The target was the Novel toxin 16 domain-containing protein from Bradyrhizobium sp.

Target sequence: MVAVQQCSDAVKNFLQNNVNQICKPYPRRCRPGDSCQSMDDRIVQFSQCANARKTIDDVCFGGGDYGHQIAYTSARQDAAICVGLTPTAHRHDDS

Starting nanobody, numbered sequentially: EVQLVESGGGVVQPGGSLRLSCVASRIIVSLYNMAWYRQTPGNQRDWLATILSSGTTLYADSVKGRFTVSRDNAKNTVYLQMNSLRPEDTALYYCRDLPNDYWGQGTLVTVSS

Predicted structure:
Amino acid sequence: MVAVQQCSDAVKNFLQNNVNQICKPYPRRCRPGDSCQSMDDRIVQFSQCANARKTIDDVCFGGGDYGHQIAYTSARQDAAICVGLTPTAHRHDDS
Amino acid sequence: EVQLVESGGGVVQPGGSLRLSCVASRIIVSLYNMAWYRQTPGNQRDWLATILSSGTTLYADSVKGRFTVSRDNAKNTVYLQMNSLRPEDTALYYCRDLPNDYWGQGTLVTVSS
């Protein structure tokens, strides 16, 4: 089933430009050994991209656009990877 | 957990005005994209307005020029100012935290002569 656009073209174009500005360029994934600051920055970047994708999908496509859904899920997963590595990068307080 | 509490609904005459409030807990509304929807029985919820975390506002064509979304960060509250109300604006109005899929309980607006 193809998601039907439910917002005006002006709103869709604005939100799509917002996605393009926030999600491009897309940072590489966090990995063990990345600095705390770089992982914190990427958590913000991935989360902002996920929020932009969710917004256009919900506002314009009722949450039904496959492309925005995949991109939303991927950005959330990329943020979660950084969150999961944070204790390693920050060194545990008591170790 | 996040809670969204809508209020300010009521009965108003055509051409009248109401201001709806959405008070949030456990999130800071200025960090999220917040939206207003409405629903009539037997229909899906209709998107009305969004205020982005940046402060930019967007509106559905059916309400543009009549409704204004805003927020007060000190009160952690999002507002929907509704002017020039019509009988077809009668609905249950919802506040939503778009990024986190939270819905408020809704507030009923009835526009009748």

All structures here were computed, and every verdict on binding reflects a prediction rather than a measurement.

The first trial, N33T+L52G+L98F, made the modelled interface deteriorate sharply. The nanobody's N33, in CDR1, had hydrogen-bonded to target T55, while L52 in CDR2 and L98 in CDR3 had only grazed the target. The variant had no reliable pose, so the damage could not be traced to any one substitution.

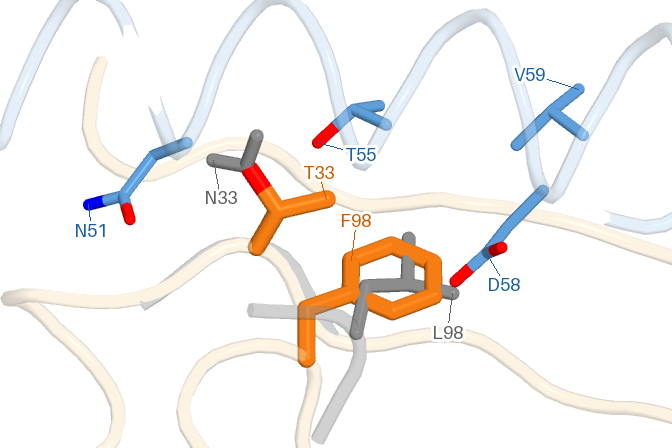
L98F and N33T overlaid on the earlier pose near target N51, T55, D58 and V59, with old side chains gray, new ones orange and target residues blue. Throughout, dashed lines are the polar contacts of just the one model drawn; the text counts only contacts that most of the models share.

L52E on its own was computed to be strongly unfavorable. The leucine had rested lightly against target F14, L15 and T55, and with glutamate no dependable pose emerged. A likely explanation is that a charge is costly beside this largely hydrophobic patch, where it would lose water without finding a partner.

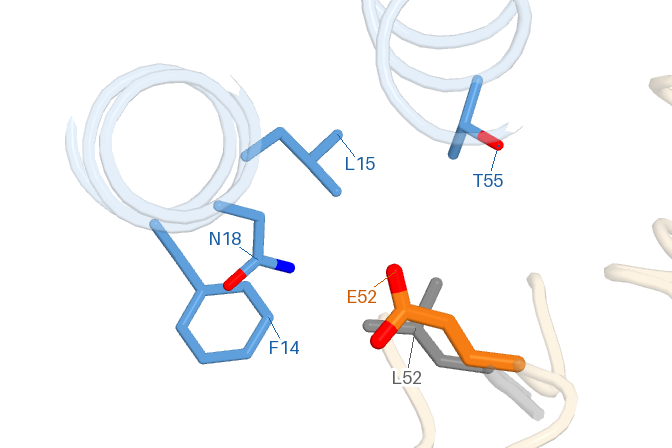
L52E with target F14, L15, N18 and T55.

With Y59R+D101N, the modelled interface deteriorated badly. Binder Y59 in CDR2 had just brushed target V11, but D101 in CDR3 had formed a salt bridge with target K54, despite lying near the like-charged target D58. Neutralizing it may have mattered, as may the added arginine; the complex was too uncertain to tell.

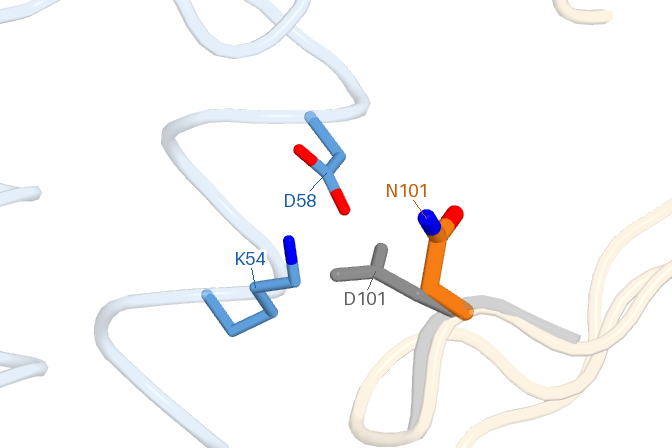
D101N with target K54 and D58.

N33I+L52D+D101E was also computed to be highly unfavorable, with no trustworthy pose. Glutamate kept the charge facing target K54, but isoleucine could not replace the side-chain hydrogen bond to target T55, and aspartate again put an acid beside target F14 and L15.

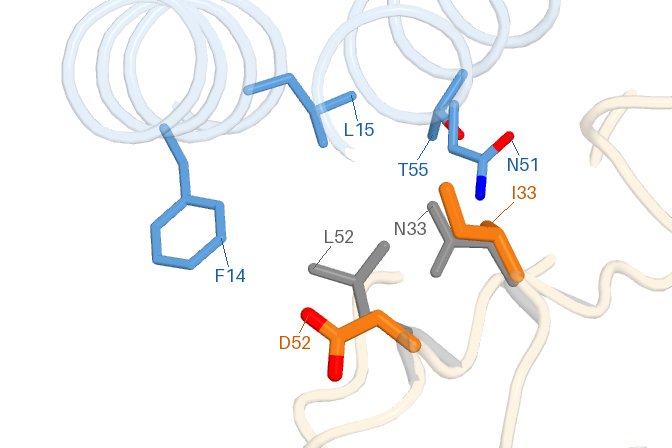
N33I and L52D overlaid on the earlier pose near target F14, L15, N51 and T55.

The single substitution L58G caused a large deterioration in the modelled interface. This CDR2 leucine had packed against target F14 and L15, and without it the nanobody could not be placed with confidence. The position probably needs a hydrophobic side chain to cover that patch, though glycine may also have loosened the backbone.

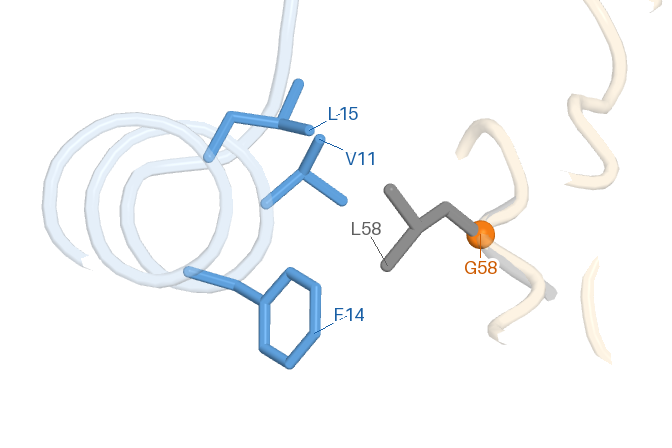
L58G overlaid on the earlier pose near target V11, F14 and L15.

Next came N33Q+T56S+L58F, computed to be very unfavorable. These substitutions lengthened the hydrogen-bonding partner of target T55, removed a methyl from the CDR2 threonine lying against target F14, and enlarged the leucine beside it. Each was chemically conservative, yet together they left no credible pose.

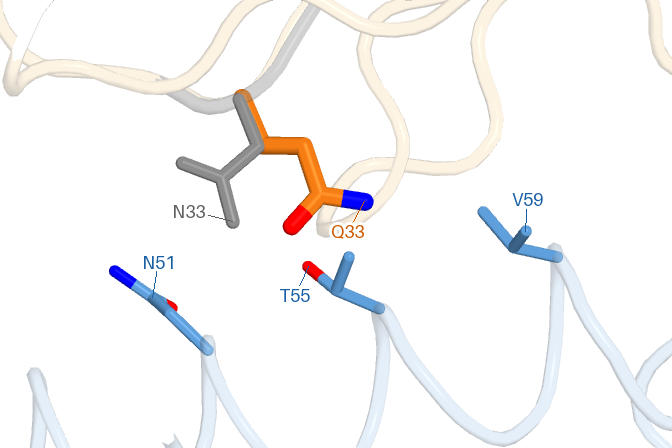
N33Q overlaid on the earlier pose near target N51, T55 and V59.

The modelled interface deteriorated steeply under R96S+L98I. Binder R96 in CDR3 had made a salt bridge with target D58, while sitting close to the positive target K54. Serine gave up that pairing, a plausible cause, but no firm pose was found and the isoleucine may have contributed.

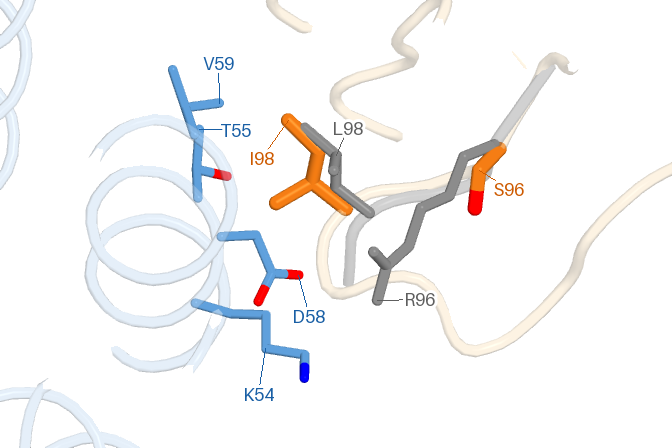
L98I and R96S overlaid on the earlier pose near target K54, T55, D58 and V59.

With L58V+L98H, the modelled interface improved greatly, and this variant became the running best. Binder L98 had made only marginal contact with target K54, T55, D58 and V59. Histidine settled against K54, T55 and D58, hydrogen-bonded to D58, and made a backbone hydrogen bond with target N51. A ring with polar nitrogens plausibly suits this charged stretch of helix better than leucine.

The new valine stayed on target F14 and exchanged L15 for V11. CDR1 also engaged further: binder L31 gained a backbone hydrogen bond with target Q48, and Y32 packed against target S47 and Q48. Neither substitution was tested alone, so the credit belongs to the pair.

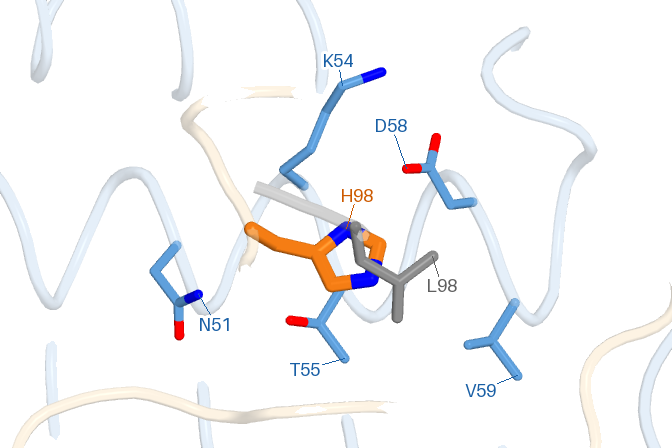
L98H with target N51, K54, T55, D58 and V59.

Made on this new background, Y32F+L52I+T56I was computed to be strongly unfavorable. Binder Y32 had been lying against target S47, Q48 and N51, L52 against F14 and N18, and T56 against F14. No reliable pose remained. Losing hydroxyls or changing the branching may have spoiled a close fit.

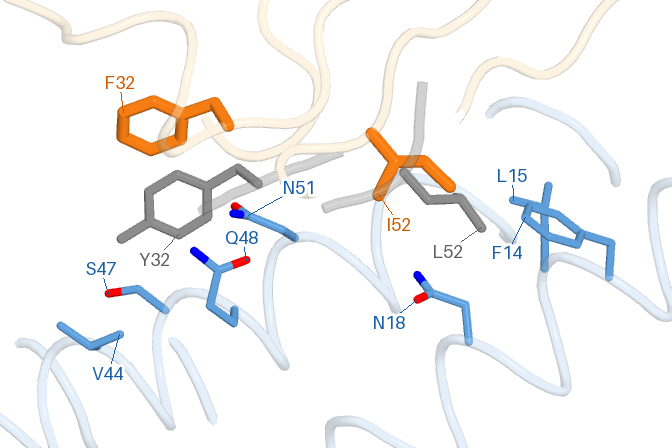
Y32F and L52I with target F14, L15, N18, S47, Q48 and N51.

N33D+T56D+R96V brought a severe deterioration of the modelled interface and no convincing pose. In the running best, binder N33 had hydrogen-bonded to target N18 and T55, and to N51 through the backbone. Aspartate lacks its side-chain hydrogen-bond donor. The trial also put an acid beside target F14 and removed the salt bridge to target D58, so several causes were possible.

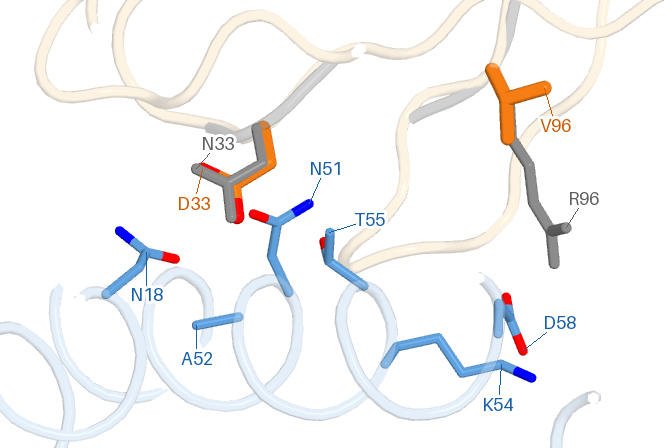
N33D and R96V overlaid on the earlier pose near target N18, N51, K54, T55 and D58.

L52F+T57D, both in CDR2, was computed to be markedly unfavorable. A larger ring replaced the leucine against target F14 and N18, and a charge replaced a threonine that had skimmed F14. Crowding or the cost of burying an acid could explain it, but the pose was too uncertain to say.

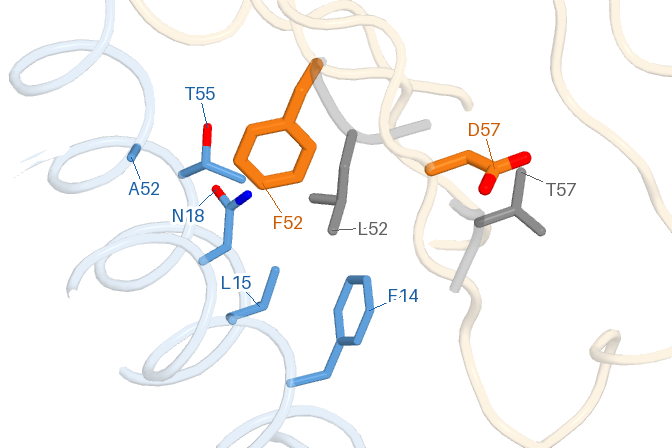
L52F and T57D with target F14, L15, N18 and T55.

For S53T+T56N+V58Y, the modelled interface deteriorated greatly. In CDR2, the tyrosine covered target V11, F14 and L15, but asparagine lost the threonine's contact with F14, and position 53 shifted its light touch from target I22 to Q48 and N51. Binder L52 gained contact with target L15, and P99 a backbone hydrogen bond with target R76. However, binder Y32 left target S47 and Q48, and N33 lost its bond to target N18. Gains in one place apparently came at the expense of CDR1's fit.

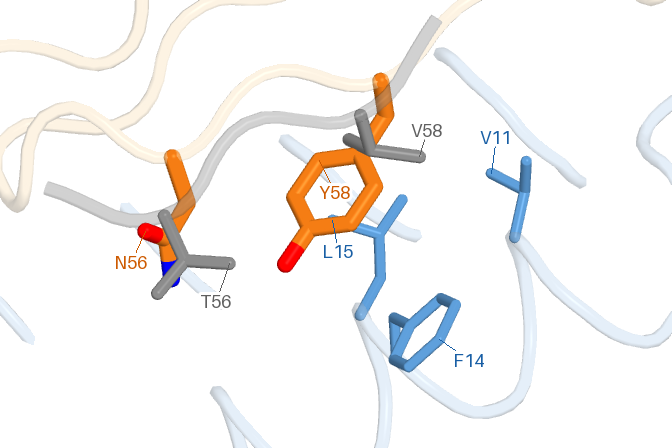
V58Y and T56N with target V11, F14 and L15.

P99N was computed to be favorable and became the running best. The CDR3 proline had packed against target N51, K54 and Y72, with a backbone hydrogen bond to Y72. Asparagine gave up the packing but kept that bond, added another backbone bond with target R76, and hydrogen-bonded to N51. Removing the proline ring may have let the loop settle more comfortably.

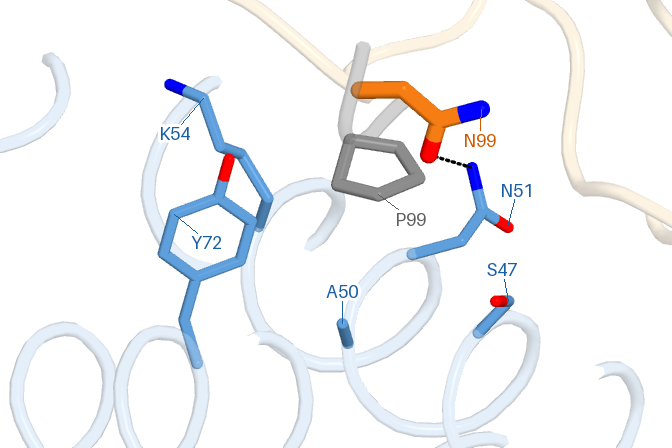
P99N with target S47, A50, N51, K54 and Y72.

D97N left the modelled interface essentially unchanged and was not kept. This CDR3 position made a backbone hydrogen bond with target N51 either way, which suggests that its charge mattered little. A new bond from binder N99 to the backbone of N51 brought no clear benefit.

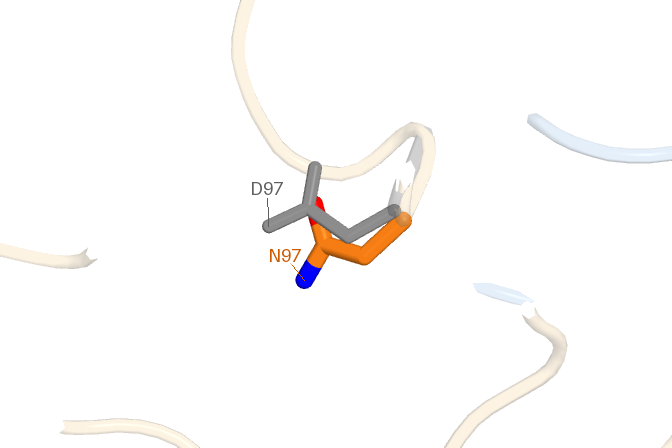
D97N, with no target residue close enough to be drawn.

The modelled interface improved with L31Y+V58L+N99L, which became the running best. Binder Y31 kept the backbone bond with target Q48 and added packing against target V44. Position 58 returned to leucine, covering target F14 and L15, while binder L52 lost contact with F14. L99 traded the hydrogen bond to target N51 for packing against A50, N51 and R76, retaining the backbone bonds with Y72 and R76. Broader packing may explain the gain, but the individual contributions were not separated.

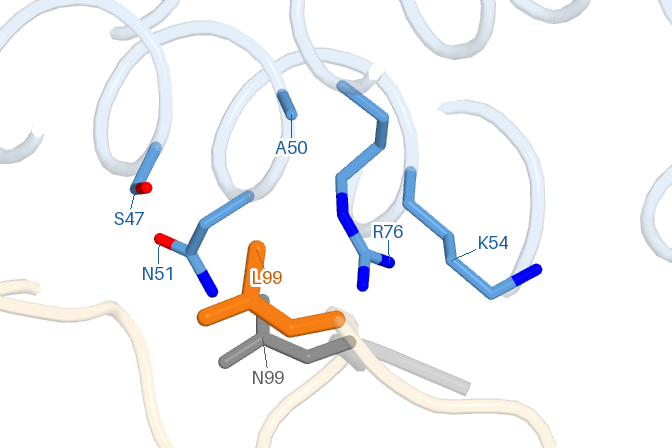
N99L with target S47, A50, N51, K54 and R76.

L99Y was computed to be unfavorable. Tyrosine kept the leucine's contacts and reached target S47, and binder N33, R96 and H98 picked up interactions with target N51, D58 and K54, respectively. But binder Y31 lost target V44 and Q48, and Y32 lost S47. The larger ring seems to have displaced CDR1, outweighing the additions.

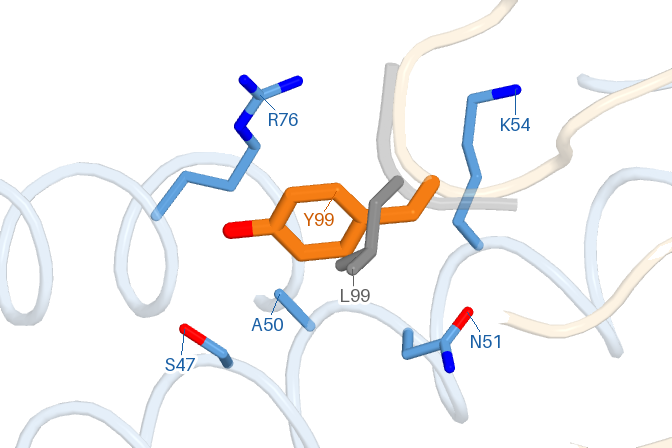
L99Y with target S47, A50, N51, K54 and R76.

Under Y31H+Y32L+L99E, the modelled interface deteriorated heavily. Binder H31 made no lasting contact, and L32 only grazed target N51. E99 kept N51 and Y72 but lost target A50 and R76, forming no salt bridge with that arginine. Binder N33 and L52 also lost their hold on target N18, and D101 lay near the like-charged target D58. A new backbone bond from binder H98 to target K54 evidently did not compensate.

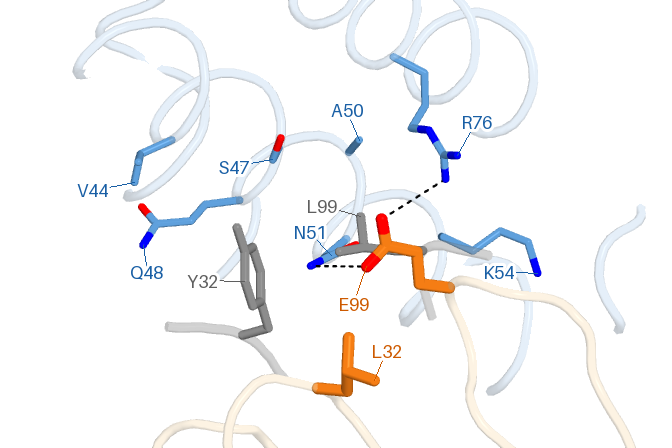
L99E and Y32L with target V44, S47, Q48, A50, N51, K54 and R76.

Y31Q+Y32S+L58Y was computed to be very unfavorable, leaving no reliable pose. It removed both CDR1 rings from the target helix spanning V44 to N51 and put a bulkier residue against target F14 and L15. Either change could have been responsible.

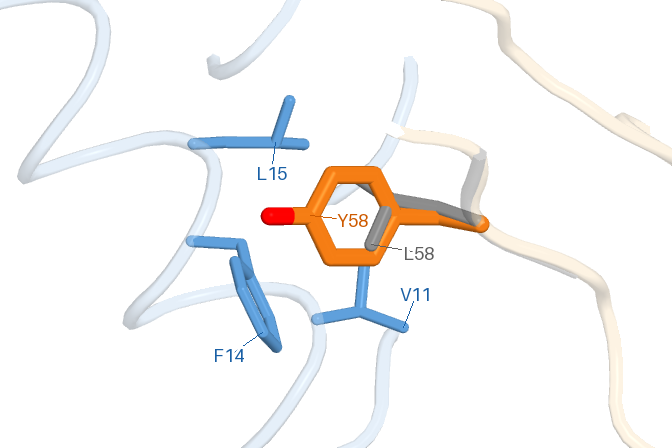
L58Y overlaid on the earlier pose near target V11, F14 and L15.

The best design overall carried L31Y+L98H+P99L relative to the start. Its modelled interface was greatly improved and confidently predicted.

Final sequence: EVQLVESGGGVVQPGGSLRLSCVASRIIVSYYNMAWYRQTPGNQRDWLATILSSGTTLYADSVKGRFTVSRDNAKNTVYLQMNSLRPEDTALYYCRDHLNDYWGQGTLVTVSS

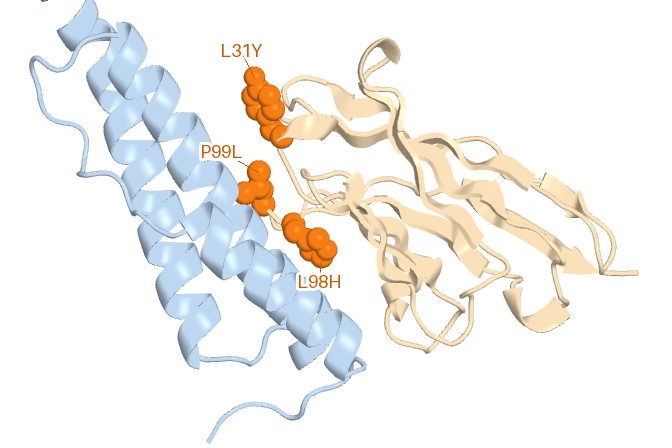
The final complex, with the target pale blue, the binder pale orange and the side chains that differ from the start as orange spheres.

For this helical site, the predictions favor covering the target's hydrophobic patch with binder framework W47 on V11 and V59, T56 on F14, and a medium aliphatic residue at 58 on F14 and L15, with L52 alongside at target N18. In CDR1, they favor tyrosines at 31 and 32 along target V44, S47, Q48 and N51, and the small amide of N33 bonding to target N18 and T55.

In CDR3, they favor R96 and H98 facing target D58, D101 paired with target K54, and leucine at 99 against target A50, N51 and R76, with backbone bonds to Y72 and R76. Binder position 97 accepted either acid or amide.

The clearest things to avoid, by these predictions, are glutamate at binder 52, glycine at 58 and tyrosine at 99. Aromatics at 58, removal of the salt bridges and replacement of N33 or Y32 also fared poorly, but only in combinations. Extra contacts were not favored when they came with a loss of CDR1's grip.